Substitutions in an antibody Fv against a BrnT family toxin

The target, a BrnT family toxin: MKIKGIYWDDGNISHCQKHGVSIAEIEYVLHRVEFRIPDPFPNEPRYRTAGETAEGRYVFIVYMEYTKDDEMYLRPISTRYMHRKEIKKYEQFKKTMDKSTN

The starting Fv, each chain numbered sequentially: VH: QVKLVQSGAEVKKPGASVKVSCKASGYNIEDYASAWVRQAPGQGLEWIGEIDPGLGLINYAQKFQGRATMTADTSTSTVYMELSSLRSEDTAVYYCARRFWLLGFYLVWGQGTTVTVSS VL: DIQMTQSPSSLSASVGDRVTITCQASQDISNDLNWYQQKPGKAPKLLIYYKGRRASGVPSRFSGSGSGTDYTFTISSLQPEDIATYYCQQFYRYPPTFGGGTKVEIK

Computed backbone of the complex, before any changes:
Amino acid sequence: MKIKGIYWDDGNISHCQKHGVSIAEIEYVLHRVEFRIPDPFPNEPRYRTAGETAEGRYVFIVYMEYTKDDEMYLRPISTRYMHRKEIKKYEQFKKTMDKSTN
Amino acid sequence: QVKLVQSGAEVKKPGASVKVSCKASGYNIEDYASAWVRQAPGQGLEWIGEIDPGLGLINYAQKFQGRATMTADTSTSTVYMELSSLRSEDTAVYYCARRFWLLGFYLVWGQGTTVTVSS
Amino acid sequence: DIQMTQSPSSLSASVGDRVTITCQASQDISNDLNWYQQKPGKAPKLLIYYKGRRASGVPSRFSGSGSGTDYTFTISSLQPEDIATYYCQQFYRYPPTFGGGTKVEIK
């Protein structure tokens, strides 16, 4: 999927960093989205994804697709670092995906 | 070994209810989402709904809203789907299926449960 | 709900033929498209996920491609064991929805 960039506004910029995940970490992960699942929120399309930052930390991101001037952006809604149980599930998932790519 | 084993075939009259079970082994059902998908004779696949016990989320296709009820019993590792006010067009094979927490596809499926609705 | 229109509804081909099945979504689904194989009396089996990724153990003759609203599933060299019905399925939004299926038979 081709995206123009990550969209920041007054509505999301403080909230997405509330739990200590930086803009740089969020953008690093969102430019490398490998998978996602729709959030079952009926009023607006949101997606859940996860990834590893350049420094090896694991983050969980809720974002939406945002269109401006016919260009696609990803707009983060909330972010946090993964808890230990989530990291274990993510690592198990990554092992499964690596086996499946061939 | 991850496995889904479903309850046996059911024969019901119109207007009755049916409750199908799906027993999971090899994983914690709180860590995954479980879905129900049905297939009428000679027809395609139809998604009924999904339950995520760990997140407390349940989502039904609109066609089944108000008739389908999904529950989970974590102590027995079993998910259930109950369909009420049965009609002849509810005759189908009912499958349970599981997806990983962040993946949008169903890798593990139960064997299917045949439900026949006839007068 | 996102409608998935699958073509053809059935086909017959010879062993060794290239088989192509198409799936069209009623809106852009951003590659969130899976392909399942179902043999008679059996549950569906995942073959392809996220448009073009093969599930573990799926032979390389199965592939997927496409973008936007238009997706294609290909069997590069049809084998006798590939007799089945094939379904596309989107999970770009709830509810996930399936195509109508393509029944593949050997001539």
């Amino acid at each position: 999927m081709k995206i123009k960039g990550i969209y920041w506004d007054d509505g999301n910029i403080s909230h997405c960093q509330k739990h200590g995940v930086s803009i740089a970490e969020i953008e690093y992960v969102l430019h490398r989205v490998e998978f996602r699942i729709p959030d079952p929120f009926p009023n607006e399309p949101r997606y859940r994804t996860a990834g590893e930052t350049a420094e090896g930390r694991y983050v969980f991101i809720v974002y939406m697709e945002y269109t401006k001037d016919d260009e696609m952006y990803l707009r983060p809604i909330s972010t946090r670092y993964m808890h230990r149980k989530e990291i274990k599930k993510y690592e198990q998932f990554k092992k499964t995906m690596d086996k499946s790519t061939n | 070994q991850v496995k889904l084993v479903q309850s046996g075939a059911e024969v019901k009259k119109p207007g009755a209810s049916v409750k199908v079970s799906c027993k999971a082994s090899g994983y914690n059902i709180e860590d995954y989402a479980s879905a129900w998908v049905r297939q009428a004779p000679g027809q395609g696949l139809e998604w009924i709904g999904e339950i995520d016990p760990g997140l407390g989320l349940i989502n039904y296709a609109q066609k089944f809203q108000g008739r389908a009820t999904m529950t989970a019993d974590t102590s027995t590792s079993t998910v259930y789907m109950e369909l009420s006010s049965l009609r002849s067009e509810d005759t189908a094979v009912y499958y349970c299926a599981r997806r990983f927490w962040l993946l949008g596809f169903y890798l593990v499926w139960g064997q299917g449960t045949t439900v026949t609705v006839s007068s | 709900d996102i409608q998935m229109t699958q073509s053809p509804s059935s086909l017959s081909a010879s062993v060794g033929d290239r088989v192509t099945i198409t799936c069209q979504a009623s809106q852009d689904i951003s590659n969130d498209l899976n392909w399942y194989q179902q043999k008679p009396g059996k549950a569906p089996k995942l073959l392809i996920y996220y448009k073009g990724r093969r599930a573990s153990g799926v032979p390389s003759r199965f592939s997927g491609s496409g973008s936007g609203t238009d997706y294609t599933f290909t069997i590069s060299s049809l084998q006798p064991e590939d007799i089945a019905t094939y379904y596309c399925q989107q999970f770009y939004r709830y509810p996930p929805t399936f195509g109508g299926g393509t029944k593949v038979e050997i001539k």

Nothing was measured in an assay; all structures and effects on binding were predicted by a model.

1. Light-chain Asp32→Ser, Arg54→His and Arg93→Lys ranked worse than the starting design, which remained the parent. Asp32, in CDR-L1, had formed a salt bridge with target Arg36, and Arg93 had rested against target Pro45. Losing the charge pair may have mattered, but the variant could not be placed reliably.

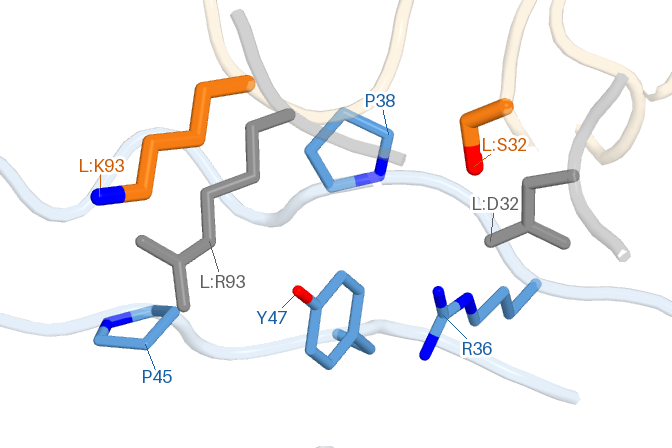
Light-chain Arg93→Lys and Asp32→Ser, old side chains gray and new ones orange, with target Arg36, Pro38, Pro45 and Tyr47 in blue. Throughout, dashed lines are the polar contacts of just the one model drawn; the text counts only contacts that most of the models share.

2. Heavy-chain Asp31→Asn and Phe100→Asn with light-chain Tyr92→Leu gave a large predicted loss. The step removed a charge paired with target Lys89 and rings that had met target Thr96, Arg36, Tyr47 and Glu65. Without a dependable structure, the cause stayed unclear.

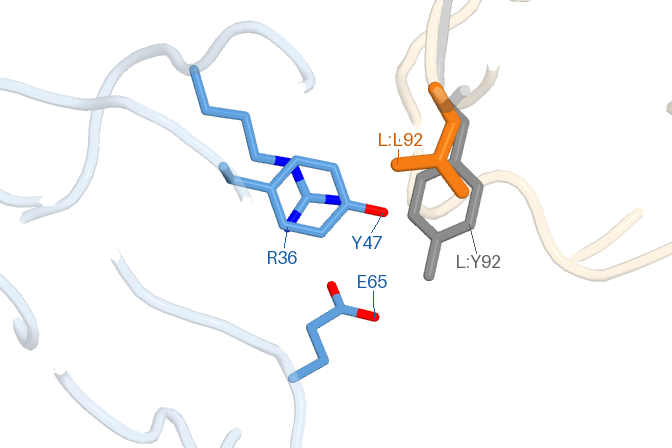
Light-chain Tyr92→Leu, overlaid on the parent's pose, with target Arg36, Tyr47 and Glu65.

3. Heavy-chain Phe100→Tyr with light-chain Tyr49→Phe ranked about level, and the parent was kept. Both rings held their contacts, with Tyr100 adding target Phe93 and framework Phe49 adding target Phe35. A lost backbone hydrogen bond between light-chain Tyr92 and target Tyr47 may have offset that packing.

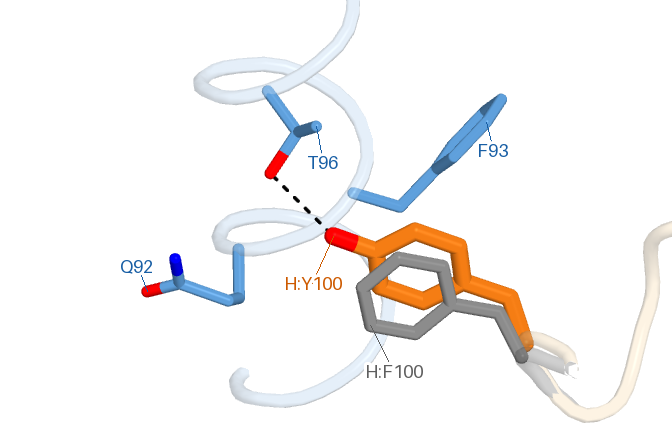
Heavy-chain Phe100→Tyr with target Gln92, Phe93 and Thr96.

4. Heavy-chain Asp31→Ser, Leu103→Val and Gly104→Arg were computed to be highly unfavorable. In CDR-H3, Leu103 had lain against target Phe35, Phe93 and Met97, while Gly104 had grazed target Arg36 and Ile37. The new pose was uncertain, but valine may have been too short, or arginine too bulky and positive.

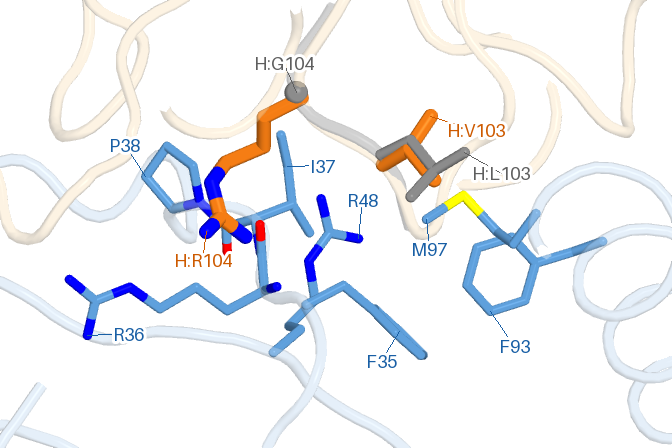
Heavy-chain Leu103→Val and Gly104→Arg, overlaid on the parent's pose, with target Phe35, Arg36, Ile37, Phe93 and Met97.

5. Heavy-chain Asp31→Gln with light-chain Ala55→Gln and Phe91→Leu was expected to make a weaker binder. Phe91, in CDR-L3, had covered target Ile37 and Pro38, perhaps better than leucine could, and glutamine could not keep Asp31's salt bridge. No trustworthy pose emerged to check either explanation.

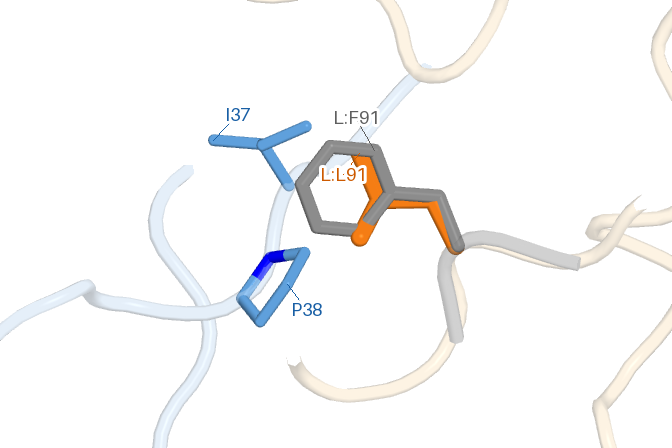
Light-chain Phe91→Leu with target Ile37 and Pro38.

6. Heavy-chain Asp31→Leu and Trp101→Phe with light-chain Tyr92→Asn ranked better and became the parent. Leu31 packed along target Lys89 and Gln92, while heavy-chain Asp52 took over the salt bridge to that lysine. Phe101 met target Lys89 and Tyr90, where tryptophan had met Phe60 and Lys89, and the smaller Asn92 hydrogen-bonded to target Tyr47. Lysine's long hydrocarbon stem and charged tip may have suited this pairing of nonpolar cover with a separate acid.

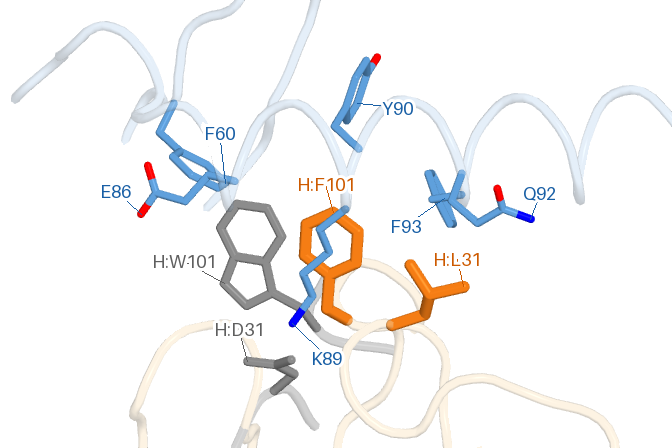
Heavy-chain Trp101→Phe and Asp31→Leu with target Phe60, Lys89, Tyr90 and Gln92.

7. Heavy-chain Leu103→Ile with light-chain Pro96→Phe brought a predicted gain, and both were carried forward. Ile103 held target Phe35 and Phe93 and also reached Met97. Where proline had made no lasting contact, Phe96 covered target Ile37 and Pro38, taking that role from light-chain Phe91. Either substitution could have improved the fit to these nonpolar surfaces.

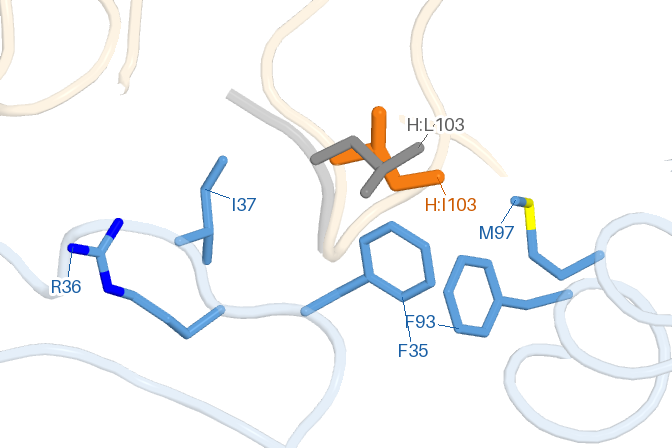
Heavy-chain Leu103→Ile with target Phe35, Phe93 and Met97.

8. Heavy-chain Tyr32→Phe and Gly54→Ala with light-chain Asp32→Ala were inferior by the score. Ala54 gained contact with target Lys89, but heavy-chain Leu55 lost it. The light-chain salt bridge to target Arg36 also vanished, plausibly costing more than the new contacts returned.

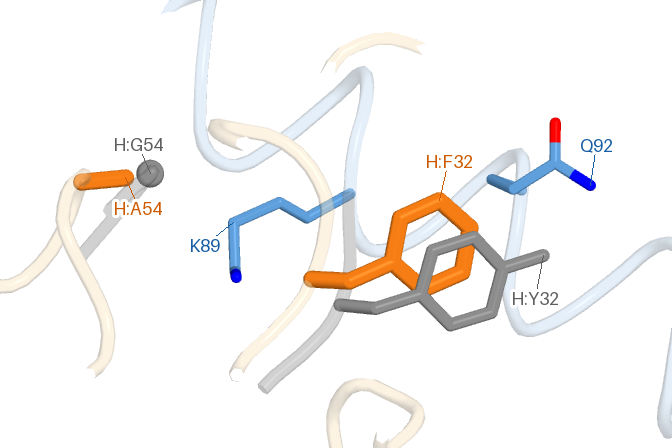
Heavy-chain Tyr32→Phe and Gly54→Ala with target Lys89 and Gln92.

9. Heavy-chain Leu55→Phe, Leu57→Lys and Phe100→Pro were computed to be favorable and formed the next parent. In CDR-H2, Phe55 kept leucine's contacts with target Phe60, Glu86 and Lys89, although Lys57 put a like charge near target Arg48. Pro100 retained target Phe93 but gave up Thr96. Nearby, heavy-chain Leu102 gained packing against target Phe35 and a backbone-to-backbone hydrogen bond with target Arg36, and heavy-chain Phe105 reached target Met97. Proline restricts the backbone and may have set CDR-H3 in a better shape.

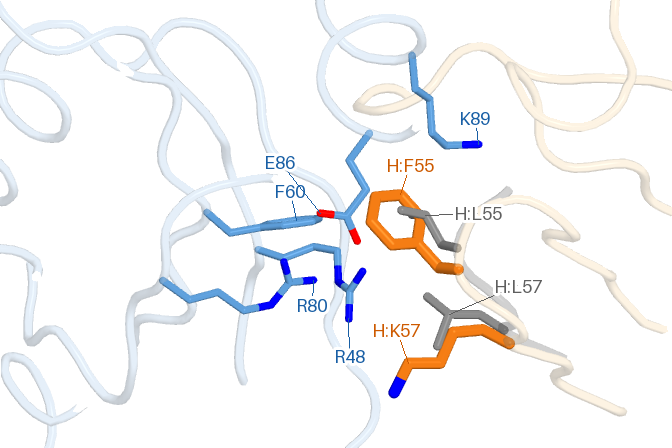
Heavy-chain Leu55→Phe and Leu57→Lys with target Arg48, Phe60, Glu86 and Lys89.

10. Heavy-chain Asp52→Phe with light-chain Asp32→Arg and Asn92→Asp ranked far worse. Phe52 lost the salt bridge to target Lys89, and Arg32 set a positive charge against target Arg36. Asp92 formed a new bridge to that target arginine, apparently too little compensation.

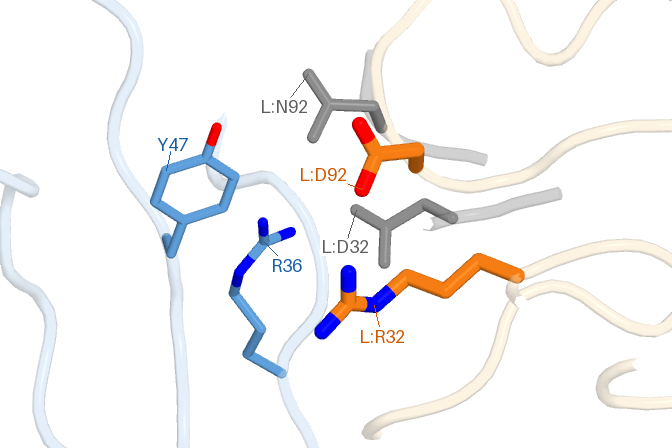
Light-chain Asn92→Asp and Asp32→Arg with target Arg36 and Tyr47.

11. Heavy-chain Phe55→Trp and Leu102→Val with light-chain Tyr94→Glu were expected to give a much weaker binder. Leu102 had nestled among target Phe35, Thr49, Ala50, Tyr90 and Phe93, and Tyr94 had lain on target Pro38 and Pro40. The variant's placement was unresolved, but a shorter valine and a charged glutamate probably suited those largely nonpolar sites poorly.

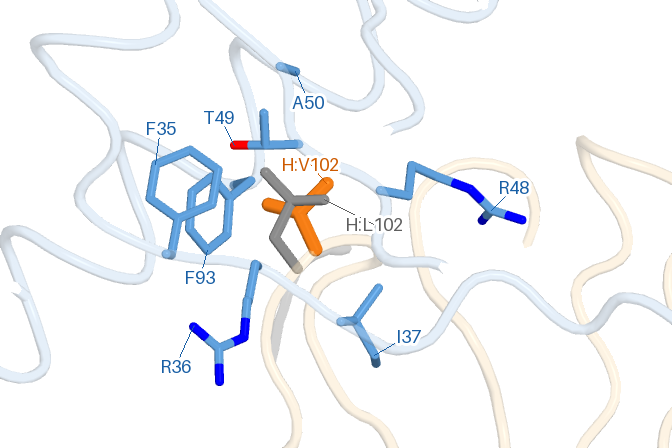
Heavy-chain Leu102→Val with target Phe35, Thr49, Ala50 and Phe93.

12. Heavy-chain Ala33→Thr, Arg99→Val and Phe105→Leu produced a large predicted loss. Val99 lacked arginine's contact with target Ile37, Leu105 only brushed target Met97, and Thr33 added no stable contact. Shortening these CDR-H3 side chains seemed to loosen the loop's packing, as heavy-chain Leu102 also left target Phe35.

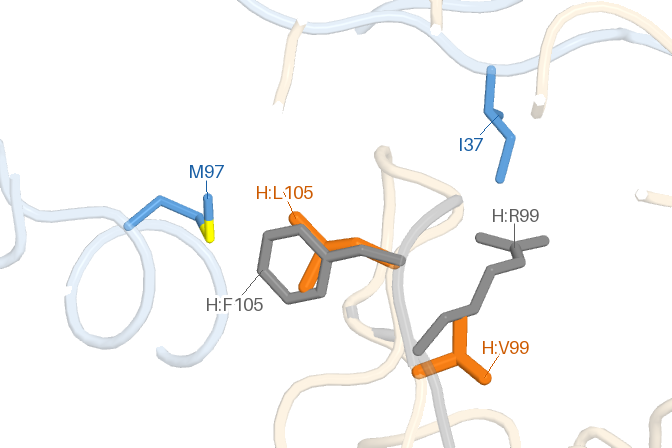
Heavy-chain Phe105→Leu and Arg99→Val with target Ile37 and Met97.

13. Heavy-chain Tyr32→Arg and Phe55→Ser with light-chain Arg53→Leu were far inferior by the score. Tyr32 had leaned on target Gln92, and Arg53 on target Phe35. Serine was probably too small to replace Phe55 across target Phe60, Glu86 and Lys89, though the new contacts could not be established.

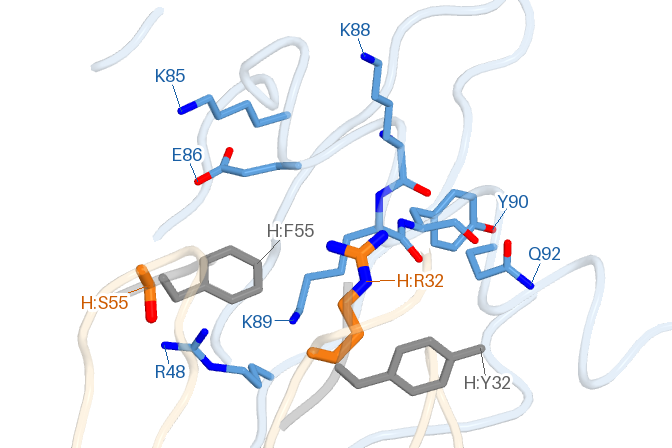
Heavy-chain Tyr32→Arg and Phe55→Ser, overlaid on the parent's pose, with target Glu86, Lys89 and Gln92.

14. Heavy-chain Asp52→Leu with light-chain Tyr94→Val ranked far worse. The step removed both the acid paired with target Lys89 and the ring over target Pro38 and Pro40. Aromatic faces stack well on proline, so either loss was a plausible cause, but the pose remained doubtful.

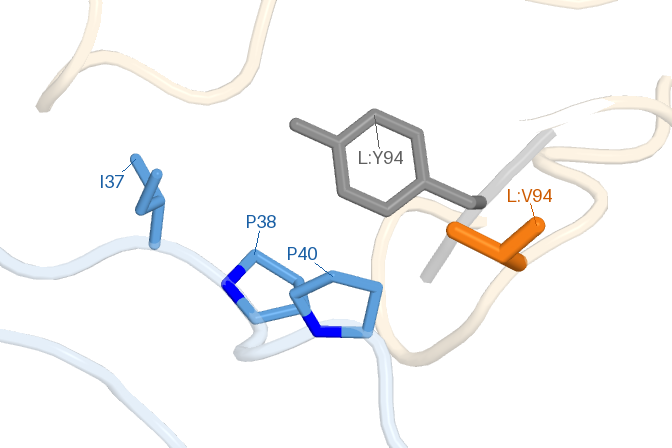
Light-chain Tyr94→Val with target Ile37, Pro38 and Pro40.

15. Heavy-chain Leu102→Ile with light-chain Ser30→Asn and Arg93→Ile was computed to be strongly unfavorable. Ile102 kept target Thr49 and Ala50 but lost target Phe35, Tyr90 and Phe93 and the backbone bond to Arg36. Ile93 gave up target Pro45 and a hydrogen bond to target Tyr47. Isoleucine branches nearer the backbone than leucine, which may have spoiled the CDR-H3 fit despite their equal size.

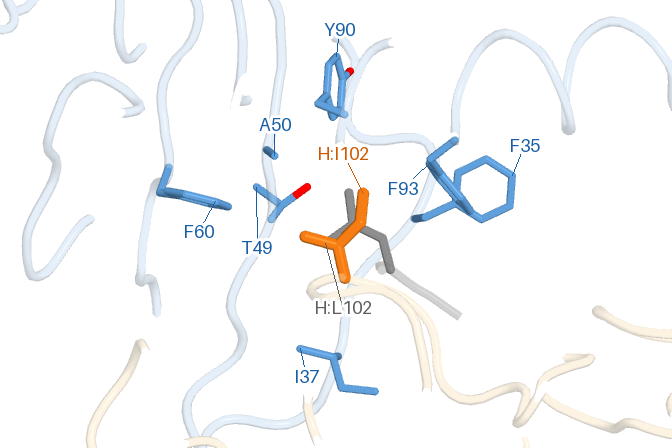
Heavy-chain Leu102→Ile with target Phe35, Thr49, Ala50, Tyr90 and Phe93.

16. Heavy-chain Phe55→Trp and Pro100→Ala with light-chain Phe96→Pro led to a predicted loss. Trp55 stayed on target Phe60 but traded Glu86 and Lys89 for Arg48. Ala100 lost target Phe93, and Pro96 left target Ile37 and Pro38. The reduced packing apparently outweighed a new salt bridge between heavy-chain Asp52 and target Arg48.

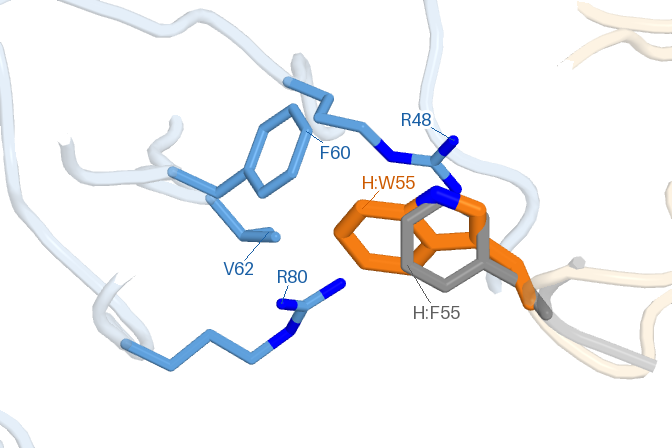
Heavy-chain Phe55→Trp, the parent overlaid on the new pose, with target Arg48, Phe60, Val62 and Arg80.

17. Light-chain Tyr49→Asn, Asn92→Ile and Tyr94→Asn were expected to yield a far weaker binder. Neither new asparagine held a contact, whereas Tyr94 had covered target Pro38 and Pro40. Ile92 touched target Tyr47 but lost the hydrogen bond. CDR-L3 seemed to have its polar and nonpolar groups facing unsuitable partners.

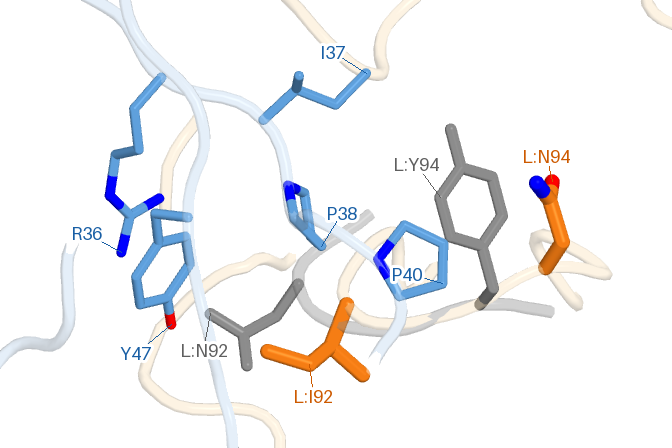
Light-chain Asn92→Ile and Tyr94→Asn with target Pro38, Pro40 and Tyr47.

18. Heavy-chain Gly104→Trp with light-chain Asn92→Phe ranked far worse. Gly104 had skimmed target Ile37, perhaps leaving no room for tryptophan, and a phenylalanine side chain could not hydrogen-bond to target Tyr47. The modelled complex was too uncertain to confirm either reason.

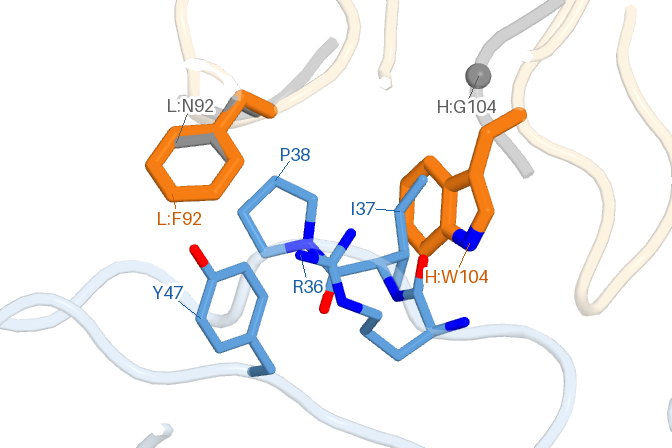
Light-chain Asn92→Phe and heavy-chain Gly104→Trp, overlaid on the parent's pose, with target Arg36, Ile37, Pro38 and Tyr47.

The best design was the parent from step 9, which ranked far better than the start and had a confidently predicted interface. It carried heavy-chain Asp31→Leu, Leu55→Phe, Leu57→Lys, Phe100→Pro, Trp101→Phe and Leu103→Ile, plus light-chain Tyr92→Asn and Pro96→Phe.

Its sequence: VH: QVKLVQSGAEVKKPGASVKVSCKASGYNIELYASAWVRQAPGQGLEWIGEIDPGFGKINYAQKFQGRATMTADTSTSTVYMELSSLRSEDTAVYYCARRPFLIGFYLVWGQGTTVTVSS VL: DIQMTQSPSSLSASVGDRVTITCQASQDISNDLNWYQQKPGKAPKLLIYYKGRRASGVPSRFSGSGSGTDYTFTISSLQPEDIATYYCQQFNRYPFTFGGGTKVEIK

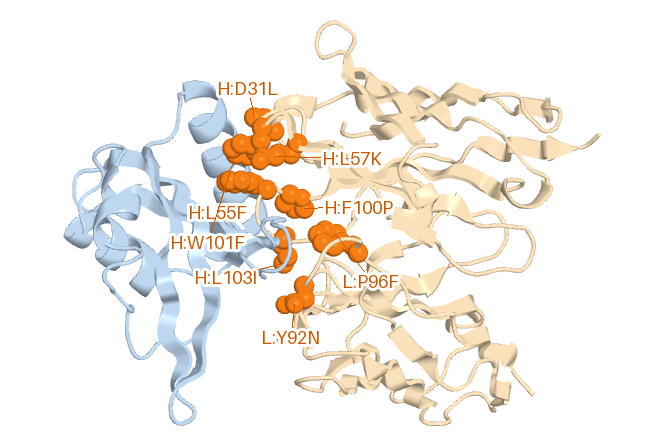
The final complex, target pale blue and Fv pale orange, with side chains that differ from the start as orange spheres.

Because substitutions always came in groups, each position's preference was an inference. The predictions favored a nonpolar heavy-chain CDR-H3, with Pro100, Phe101, Leu102, Ile103 and Phe105 spanning target strand residues Phe35, Ala50 and Phe60 and helix residues Tyr90, Phe93 and Met97. Around target Lys89 they favored nonpolar cover from heavy-chain Leu31 and Phe55 and an acid at heavy-chain 52. On the light chain, they favored an acid at 32 facing target Arg36, hydrogen bonds from Asn92 and Arg93 to target Tyr47, and aromatic rings at 94 and 96 over target Ile37, Pro38 and Pro40.

They disfavored designs that removed either acid or the ring of light-chain Tyr94. On the heavy chain, they also argued against adding bulk at Gly104, putting valine or isoleucine in place of Leu102, shortening Arg99 and Phe105 together, or exchanging Phe55 for serine or tryptophan.